Our target was a TrmB N-terminal domain-containing transcription regulator from an unclassified Candidatus Bathyarchaeota archaeon: MSEIEVRVKLGEMETSFTGKLDDVMEAVFEWLSKVYPAYEAISKIVYEPNLDRLMRECSDLLTITEGGIILRKTGLTAEEAITLSLVGAYIGFRIGKLEKECMTPAELSRTTGKALKTIYNTLASMVKQGRVVRESGEYKLTKLHIAKFVFDLLPRLKE

Our starting design was a minibinder of 68 residues: SGELSLRFPAPEDLLEQIRDYVSLMRRVFELVSGGPAEVDERLIERDGRIRYTVKMYSPADAEERRRQ

Predicted complex (target, then binder):
Amino acid sequence: MSEIEVRVKLGEMETSFTGKLDDVMEAVFEWLSKVYPAYEAISKIVYEPNLDRLMRECSDLLTITEGGIILRKTGLTAEEAITLSLVGAYIGFRIGKLEKECMTPAELSRTTGKALKTIYNTLASMVKQGRVVRESGEYKLTKLHIAKFVFDLLPRLKE
Amino acid sequence: SGELSLRFPAPEDLLEQIRDYVSLMRRVFELVSGGPAEVDERLIERDGRIRYTVKMYSPADAEERRRQ
Repeated sequence: MSEIEVRVKLGEMETSFTGKLDDVMEAVFEWLSKVYPAYEAISKIVYEPNLDRLMRECSDLLTITEGGIILRKTGLTAEEAITLSLVGAYIGFRIGKLEKECMTPAELSRTTGKALKTIYNTLASMVKQGRVVRESGEYKLTKLHIAKFVFDLLPRLKE
Repeated sequence: SGELSLRFPAPEDLLEQIRDYVSLMRRVFELVSGGPAEVDERLIERDGRIRYTVKMYSPADAEERRRQ
């Protein structure tokens, strides 16, 4: 059963939605944008991080080459290393230096230095949690988790 | 000044996904409100169901709340 009920209240205005998580949360965002116009403008900034800033802040954490992503940070958990690698692929794709924003388990194993078995297990967990999407044997971060990286993991990696 | 109340039957995976959404909604709310939000979270588990309530208060709303 994946149906949820969300009630949202803003001042005296109240509404509710029922449905699948992604559909309900989209409806909530749409409602907030309608009743609170500043929310729509600001939400675009949060959910679509500035690419130039992302490149600058990641410059000491990874390097994007024609051959792929090279991580410059050590001591990462498998999940952290996969996340950072996929952020690098996203950046590389957005700037036209890489042909795709997704990576295979073999590419992730080479990039992270983690054993292939560890990569498969970690990716399975991340797919289950909605952090990555599997597409034709390749993996990429969801849009939600590219944005979340900026607020959660990135600050921790920058110290 | 906003209030978000969620009610759902919960496997743990669904709760984690909801937290991810709420985290970003909080960030947007803080930017719109011009300061850190005061957040009141409640999680109630009963009969295999979780009700997760997150209330966010702007700095102005938090000040007014403290006066009451």

The site had two parts. A binder strand paired with the target's edge strand, around target Glu5 to Lys9. Beside it, a binder helix lay across a largely hydrophobic surface that included target Leu21, Met25, Phe29, Ile42, Val46 and Leu144, with target Asp22, His145 and Lys148 offering polar partners.

Every structure and binding outcome here was estimated by computation, and none was measured. Each round edited the binder, working from the best design so far, which at first was the starting design.

Round one tested tryptophan in place of Met25 and alanine in place of Val28, and the result was a looser predicted binder than the start. Binder Met25 had rested against target Met25 and Phe29, and binder Val28 among target Tyr39, Ile42, Ser43 and Val46. The variant could not be placed reliably, but one edit may have crowded the interface while the other left a hollow.

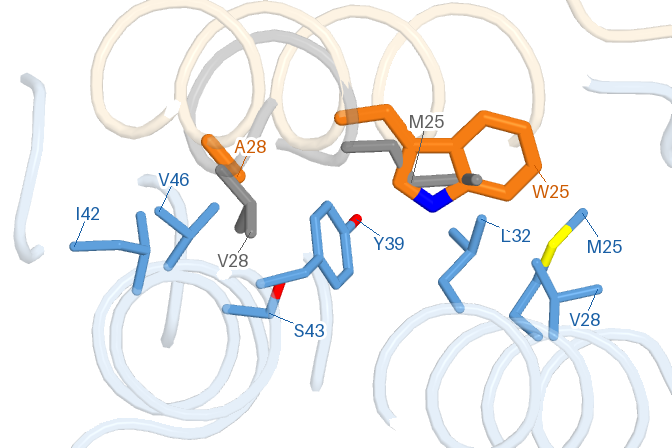
Tryptophan in place of Met25 and alanine in place of Val28 near target Met25, Tyr39 and Val46, with old side chains gray, new ones orange and target residues blue. Only one of the repeated predictions is pictured each time, with dashes for its possible hydrogen bonds; the text follows the consensus of the predictions, so the two can differ.

Round two put leucine in place of Asp20, and predicted binding diminished. The aspartate had made a hydrogen bond to target His145 and a salt bridge with target Lys148. Leucine can make neither, which offered a likely explanation, though no dependable structure emerged.

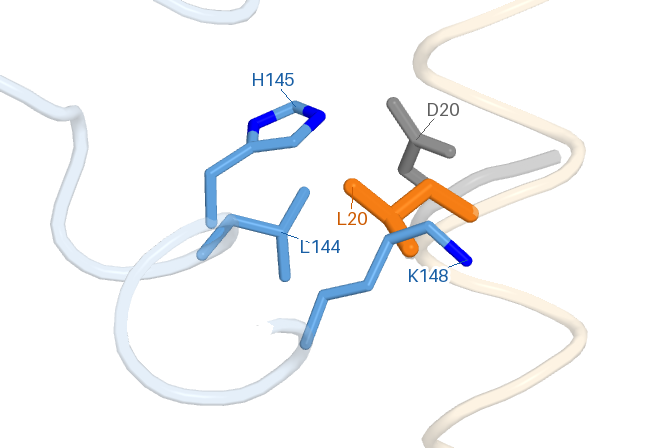
Leucine in place of Asp20, beside target Leu144, His145 and Lys148.

In the modelled complex of round three, the variant with alanine in place of Ser5 and glutamate in place of Asp20 bound less favorably. Ser5 had paired with target Arg7 through its backbone, as alanine also could. Glutamate kept the charge at position 20 but perhaps reached too far for target His145 and Lys148. With two edits and an uncertain pose, the cause stayed open.

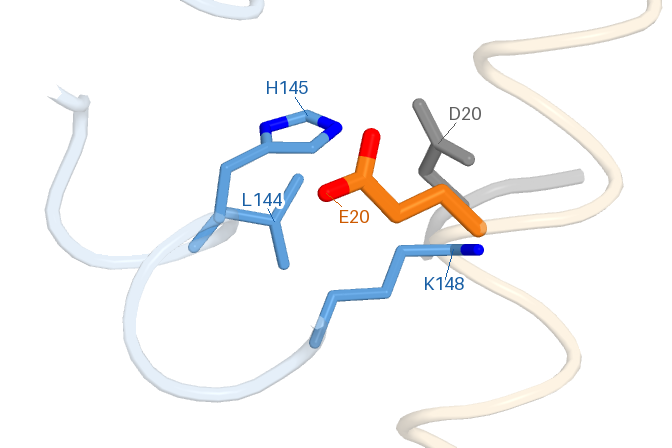
Glutamate in place of Asp20, laid onto the earlier pose near target His145 and Lys148.

In round four, there was reason to expect that leucine in place of both Met25 and Phe29 made binding weaker. Branched leucine may have fitted target Met25 and Phe29 less well than flexible methionine had. The binder's own Phe29 had no steady contact with the target, though it might have supported the fold. The new contacts were unresolved.

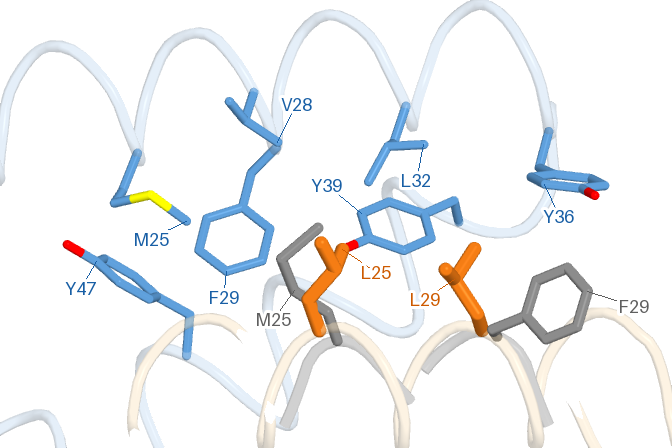
Leucine in place of binder Met25 and Phe29, near target Met25, Phe29, Leu32 and Tyr39.

Round five evaluated serine in place of Gln17 and tryptophan in place of Leu31, and the binder was predicted to hold more loosely. Gln17 had lain against target Leu21 and Gln129, and Leu31 against target Ile42. Serine may have been too short or tryptophan too bulky, but there was no trustworthy pose to consult.

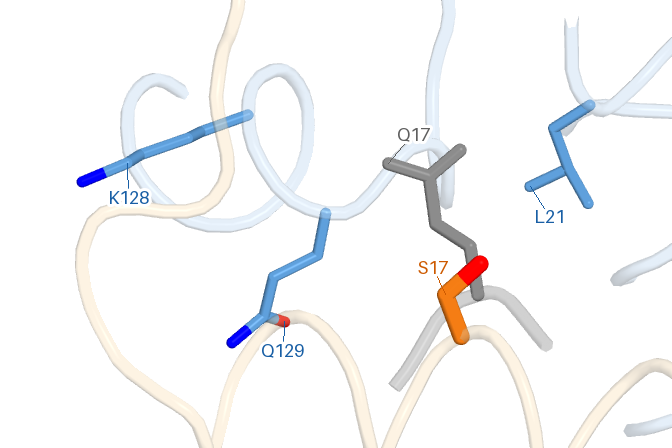
Serine in place of Gln17, laid onto the earlier pose near target Leu21, Lys128 and Gln129.

With valine in place of Tyr21 in round six, computed binding fell. The tyrosine had touched target Leu21, Met25, Phe29 and Leu144 while hydrogen bonding to target Asp22. Valine's position was unclear, but a short side chain with no polar group probably could not do both jobs.

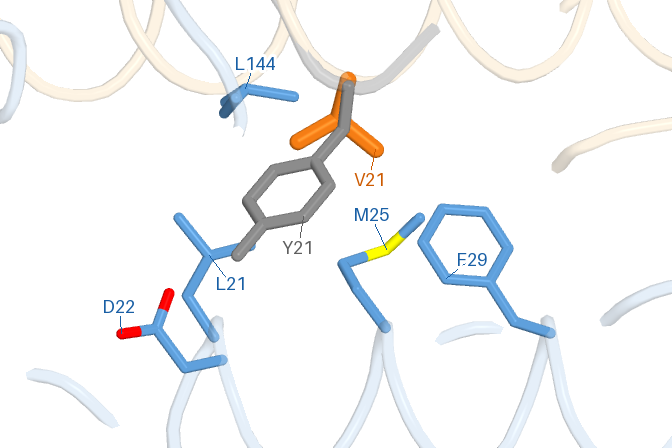
Valine in place of Tyr21, laid onto the earlier pose among target Leu21, Asp22, Met25 and Leu144.

Modelled with the target in round seven, the variant with proline in place of Glu3 bound less favorably. Glu3, in the loop before the binder's strand, had shared a backbone hydrogen bond with target Lys9. Proline lacks an amide hydrogen and restricts the backbone, so it may have disturbed that pairing in this design. The model settled on no clear alternative.

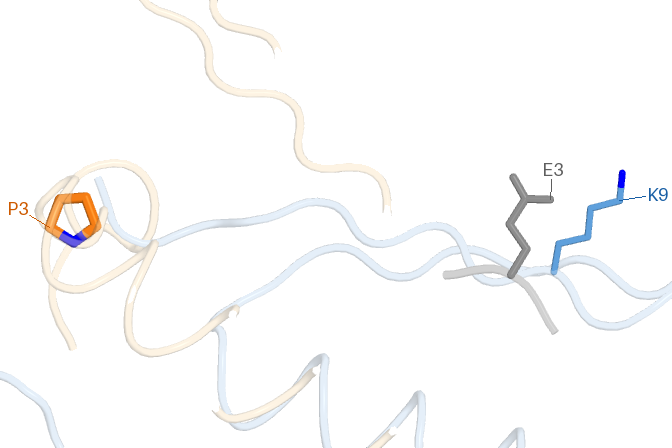
Proline in place of Glu3, laid onto the earlier pose beside target Lys9.

In round eight, isoleucine in place of Leu4 and serine in place of Leu31 were expected to weaken binding. The leucines had met target Val8 and Ile42, respectively. Isoleucine changed the shape of one hydrophobic side chain and serine removed most of the other. Either could have mattered, and the variant's placement remained doubtful.

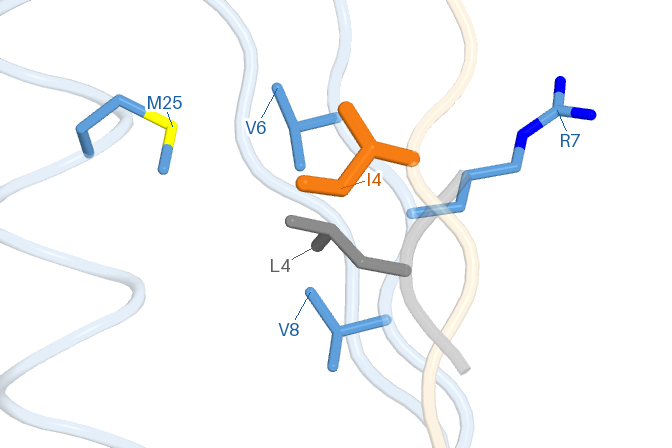
Isoleucine in place of Leu4, near target Val6, Arg7, Val8 and Met25.

Round nine examined valine in place of Ile18 and alanine in place of Leu24, and gave a looser predicted binder. Ile18 had touched target Leu21, while Leu24 had nestled among target Val46, Tyr47, Leu144, Ala147 and Lys148. No firm structure resulted, but trimming both side chains plausibly left hydrophobic space unfilled.

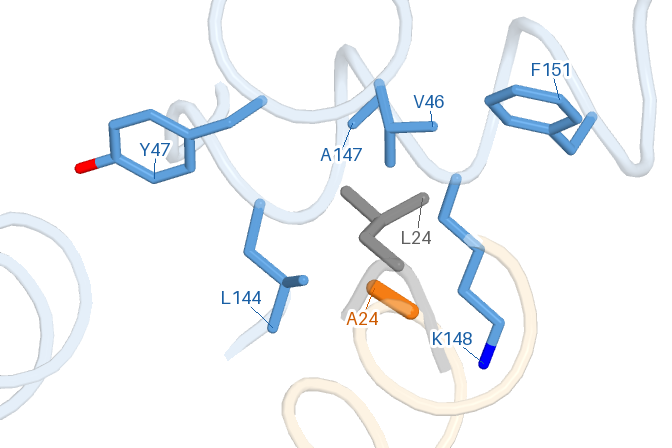
Alanine in place of Leu24, among target Val46, Tyr47, Leu144, Ala147 and Lys148.

Round ten put phenylalanine in place of Arg27, and modelled binding declined. The arginine had leaned on target Val46 and Phe151, a reminder that charged side chains can also pack. A rigid ring may have fitted that spot less well, although its contacts could not be established.

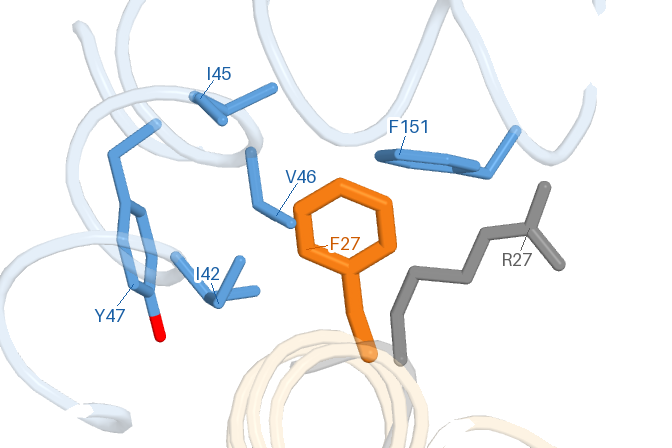
Phenylalanine in place of Arg27, laid onto the earlier pose near target Val46 and Phe151.

In the computed complex of round eleven, the variant with tyrosine in place of Val28 bound less favorably. Valine had sat snugly against target Tyr39, Ile42, Ser43 and Val46. Lacking a reliable pose, we could only infer that the much larger ring had too little room.

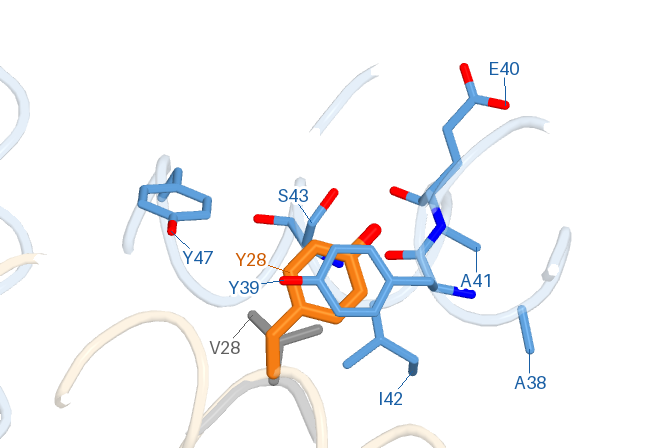
Tyrosine in place of Val28, laid onto the earlier pose near target Tyr39, Ile42 and Ser43.

Round twelve gave reason to expect that tryptophan in place of Arg27 and leucine in place of Val32 made binding weaker. Val32 had touched target Tyr36, Ala38 and Ile42, and Arg27 target Val46 and Phe151. Both edits added bulk, which suggested crowding, though the new arrangement was uncertain. The start remained the best design so far.

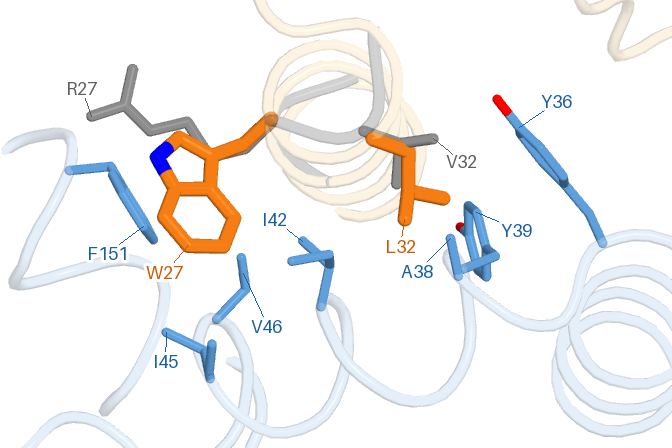
Tryptophan in place of Arg27 and leucine in place of Val32, laid onto the earlier pose near target Tyr36, Ile42, Val46 and Phe151.

Round thirteen tested glutamate in place of Ser5, and the result was a far tighter predicted binder. Position 5 kept its backbone hydrogen bond with target Arg7 and added a salt bridge to it. That arginine had been close to the binder's own Arg7 and Arg51, so a negative charge probably eased an unfavorable cluster of positive ones. The gain came despite the loss of salt bridges from binder Arg7 to target Glu5 and from binder Asp13 to target Lys128. This edit was carried forward.

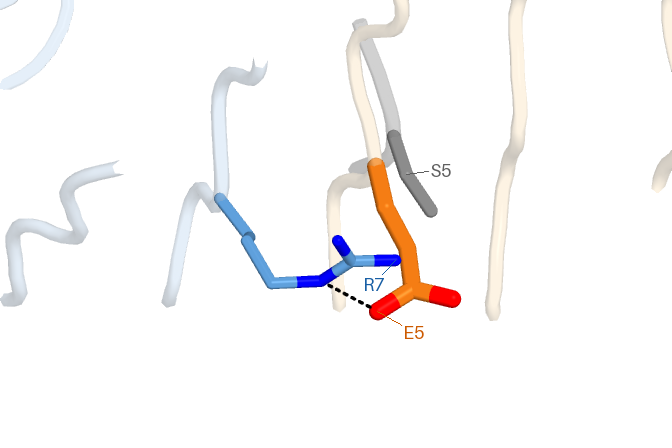
Glutamate in place of Ser5, beside target Arg7.

Round fourteen put methionine in place of Ser1 and valine in place of Gln17, and predicted binding dropped sharply against the new best design. Ser1 had only grazed target Lys9, Leu10 and Gly11, whereas Gln17 had rested on target Leu21, Gln129 and Gly130. Valine is shorter and less suited to a helix, but the pose was unresolved and neither edit was tested alone.

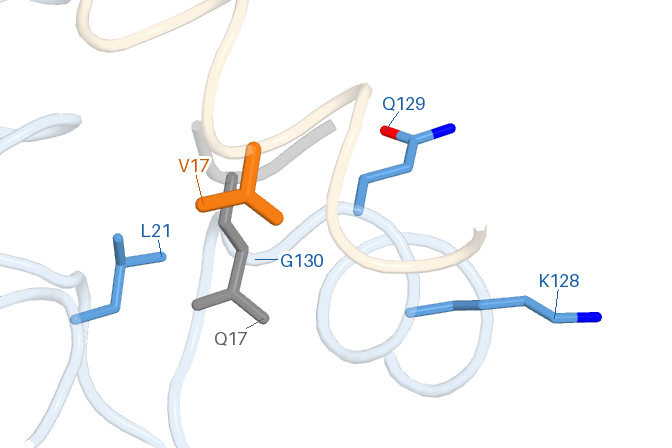
Valine in place of Gln17, near target Leu21, Gln129 and Gly130.

In the modelling for round fifteen, the variant with valine in place of Ile18 and glutamine in place of Leu24 bound far less favorably. Ile18 had met target Leu21, and Leu24 target Tyr47, Leu144, Ala147 and Lys148. No convincing complex emerged. A polar amide in that greasy pocket could have been costly, though valine at position 18 was present here as in round nine and might have contributed to both losses.

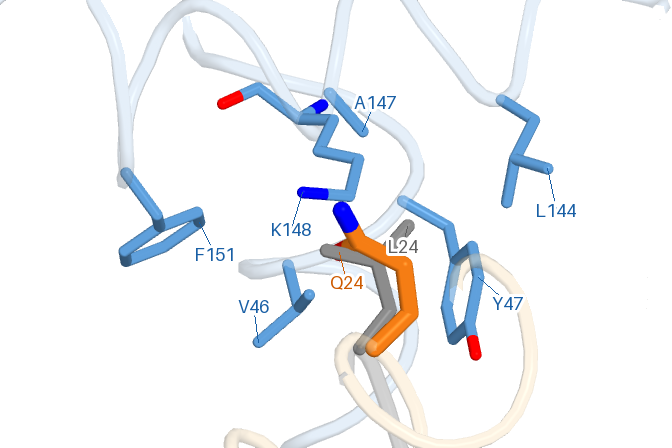
Glutamine in place of Leu24, laid onto the earlier pose among target Tyr47, Leu144, Ala147 and Lys148.

In round sixteen, proline in place of Glu3 and histidine in place of Tyr21 were expected to make binding much stronger. Histidine kept the hydrogen bond to target Asp22 and the contacts with target Leu21, Met25 and Leu144, and it also packed against Asp22. Proline gave up the backbone bond to target Lys9 and merely brushed that stretch, while binder Met25 gained a contact with target Val28.

The strands also paired differently in this design, with binder Glu5 bonded to target Lys9 and binder Arg7 to target Arg7. That might explain why proline was acceptable here after losing in round seven, but neither edit could take the credit alone. Both were carried forward.

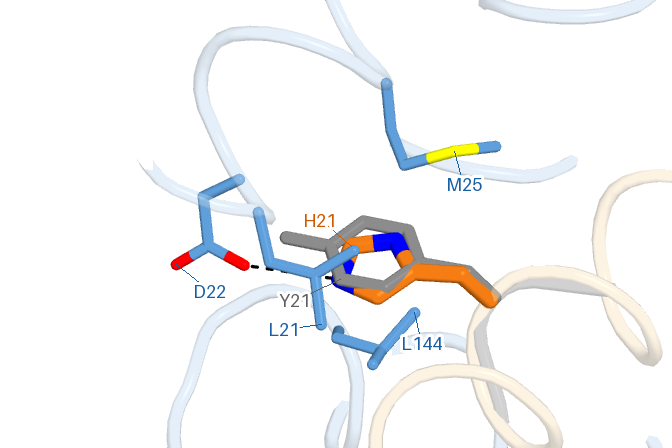
Histidine in place of Tyr21, among target Leu21, Asp22, Met25 and Leu144.

Round seventeen evaluated phenylalanine in place of Arg27 on this new background, and the binder was predicted to be far looser than the best design so far. Arginine had still lain against target Val46 and Phe151, and again the variant could not be positioned with confidence. Hydrophobic neighbors were apparently not enough to make a ring welcome.

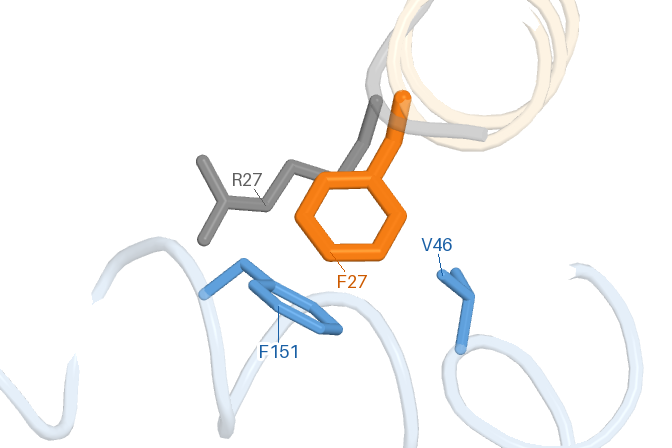
Phenylalanine in place of Arg27, laid onto the earlier pose beside target Val46 and Phe151.

With isoleucine in place of Leu14 in round eighteen, computed binding diminished greatly. Both residues only skimmed target Ser2 and Ile4, so the local contacts did not explain it. The pose shifted, however. Binder Asp13 gained a contact with target Lys128, binder Gln17 a hydrogen bond to that lysine's backbone, and binder Glu16 a salt bridge with target Arg131. Meanwhile the binder's strand lost its backbone bonds to target Lys9 and Arg7, and its Leu6 left target Val8. Those losses seemed to outweigh the gains.

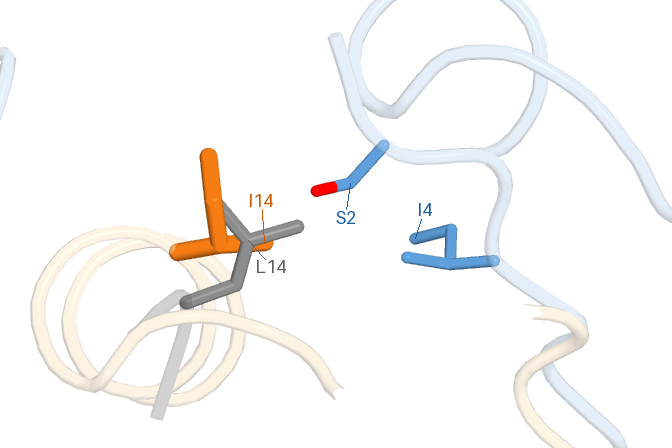
Isoleucine in place of Leu14, near target Ser2 and Ile4.

In the modelled complex of round nineteen, the variant with methionine in place of Arg27 bound far less favorably. Methionine stayed against target Phe151 but lost target Val46. Arginine's reach or charge may have mattered, since that lost contact hardly accounted for so large a fall.

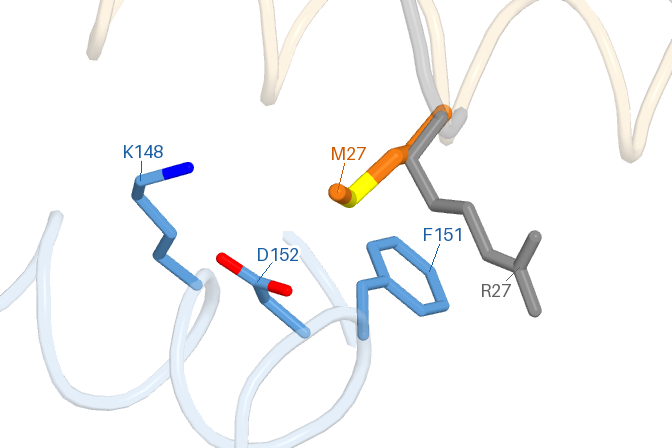
Methionine in place of Arg27, with the old binder laid onto the new pose near target Lys148, Phe151 and Asp152.

The best design overall came from round sixteen. It carried Pro3, Glu5 and His21, and was predicted to bind far better than the start: SGPLELRFPAPEDLLEQIRDHVSLMRRVFELVSGGPAEVDERLIERDGRIRYTVKMYSPADAEERRRQ

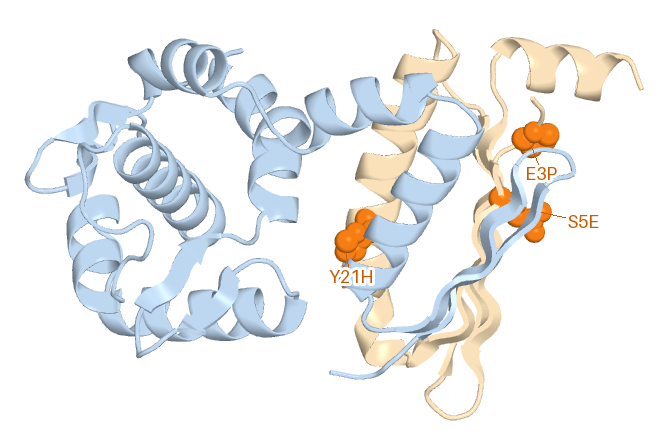
The whole final complex, with the target pale blue, the binder pale orange and the side chains that differ from the start as orange spheres.

So what did this target want from a binder? The predictions favored a strand paired with the target's edge, with hydrophobic binder Leu4, Leu6 and Phe8 covering target Leu10, Val8 and Val6. Glutamate at binder position 5 was the only edit that helped by itself, although its salt bridge to target Arg7 did not persist in the final model.

Along the binder's helix, they favored aspartate at position 20 for target His145 and Lys148, and a ring at 21 that could both pack and hydrogen bond to target Asp22. Histidine there, together with Pro3 and Glu5, did best. Binder Leu24, Met25 and a compact Val28 formed the hydrophobic center, flanked by Gln17, Ile18, Leu31 and Val32, and arginine at 27 beat every replacement tried.

The predictions argued against a ring at binder position 27 or 28, against stripping the polar group from 20 or 21, and, less certainly because the edits were paired, against shrinking the hydrophobic side chains or making them polar. Even a conservative edit at the rim fared poorly when the strand pairing was lost with it.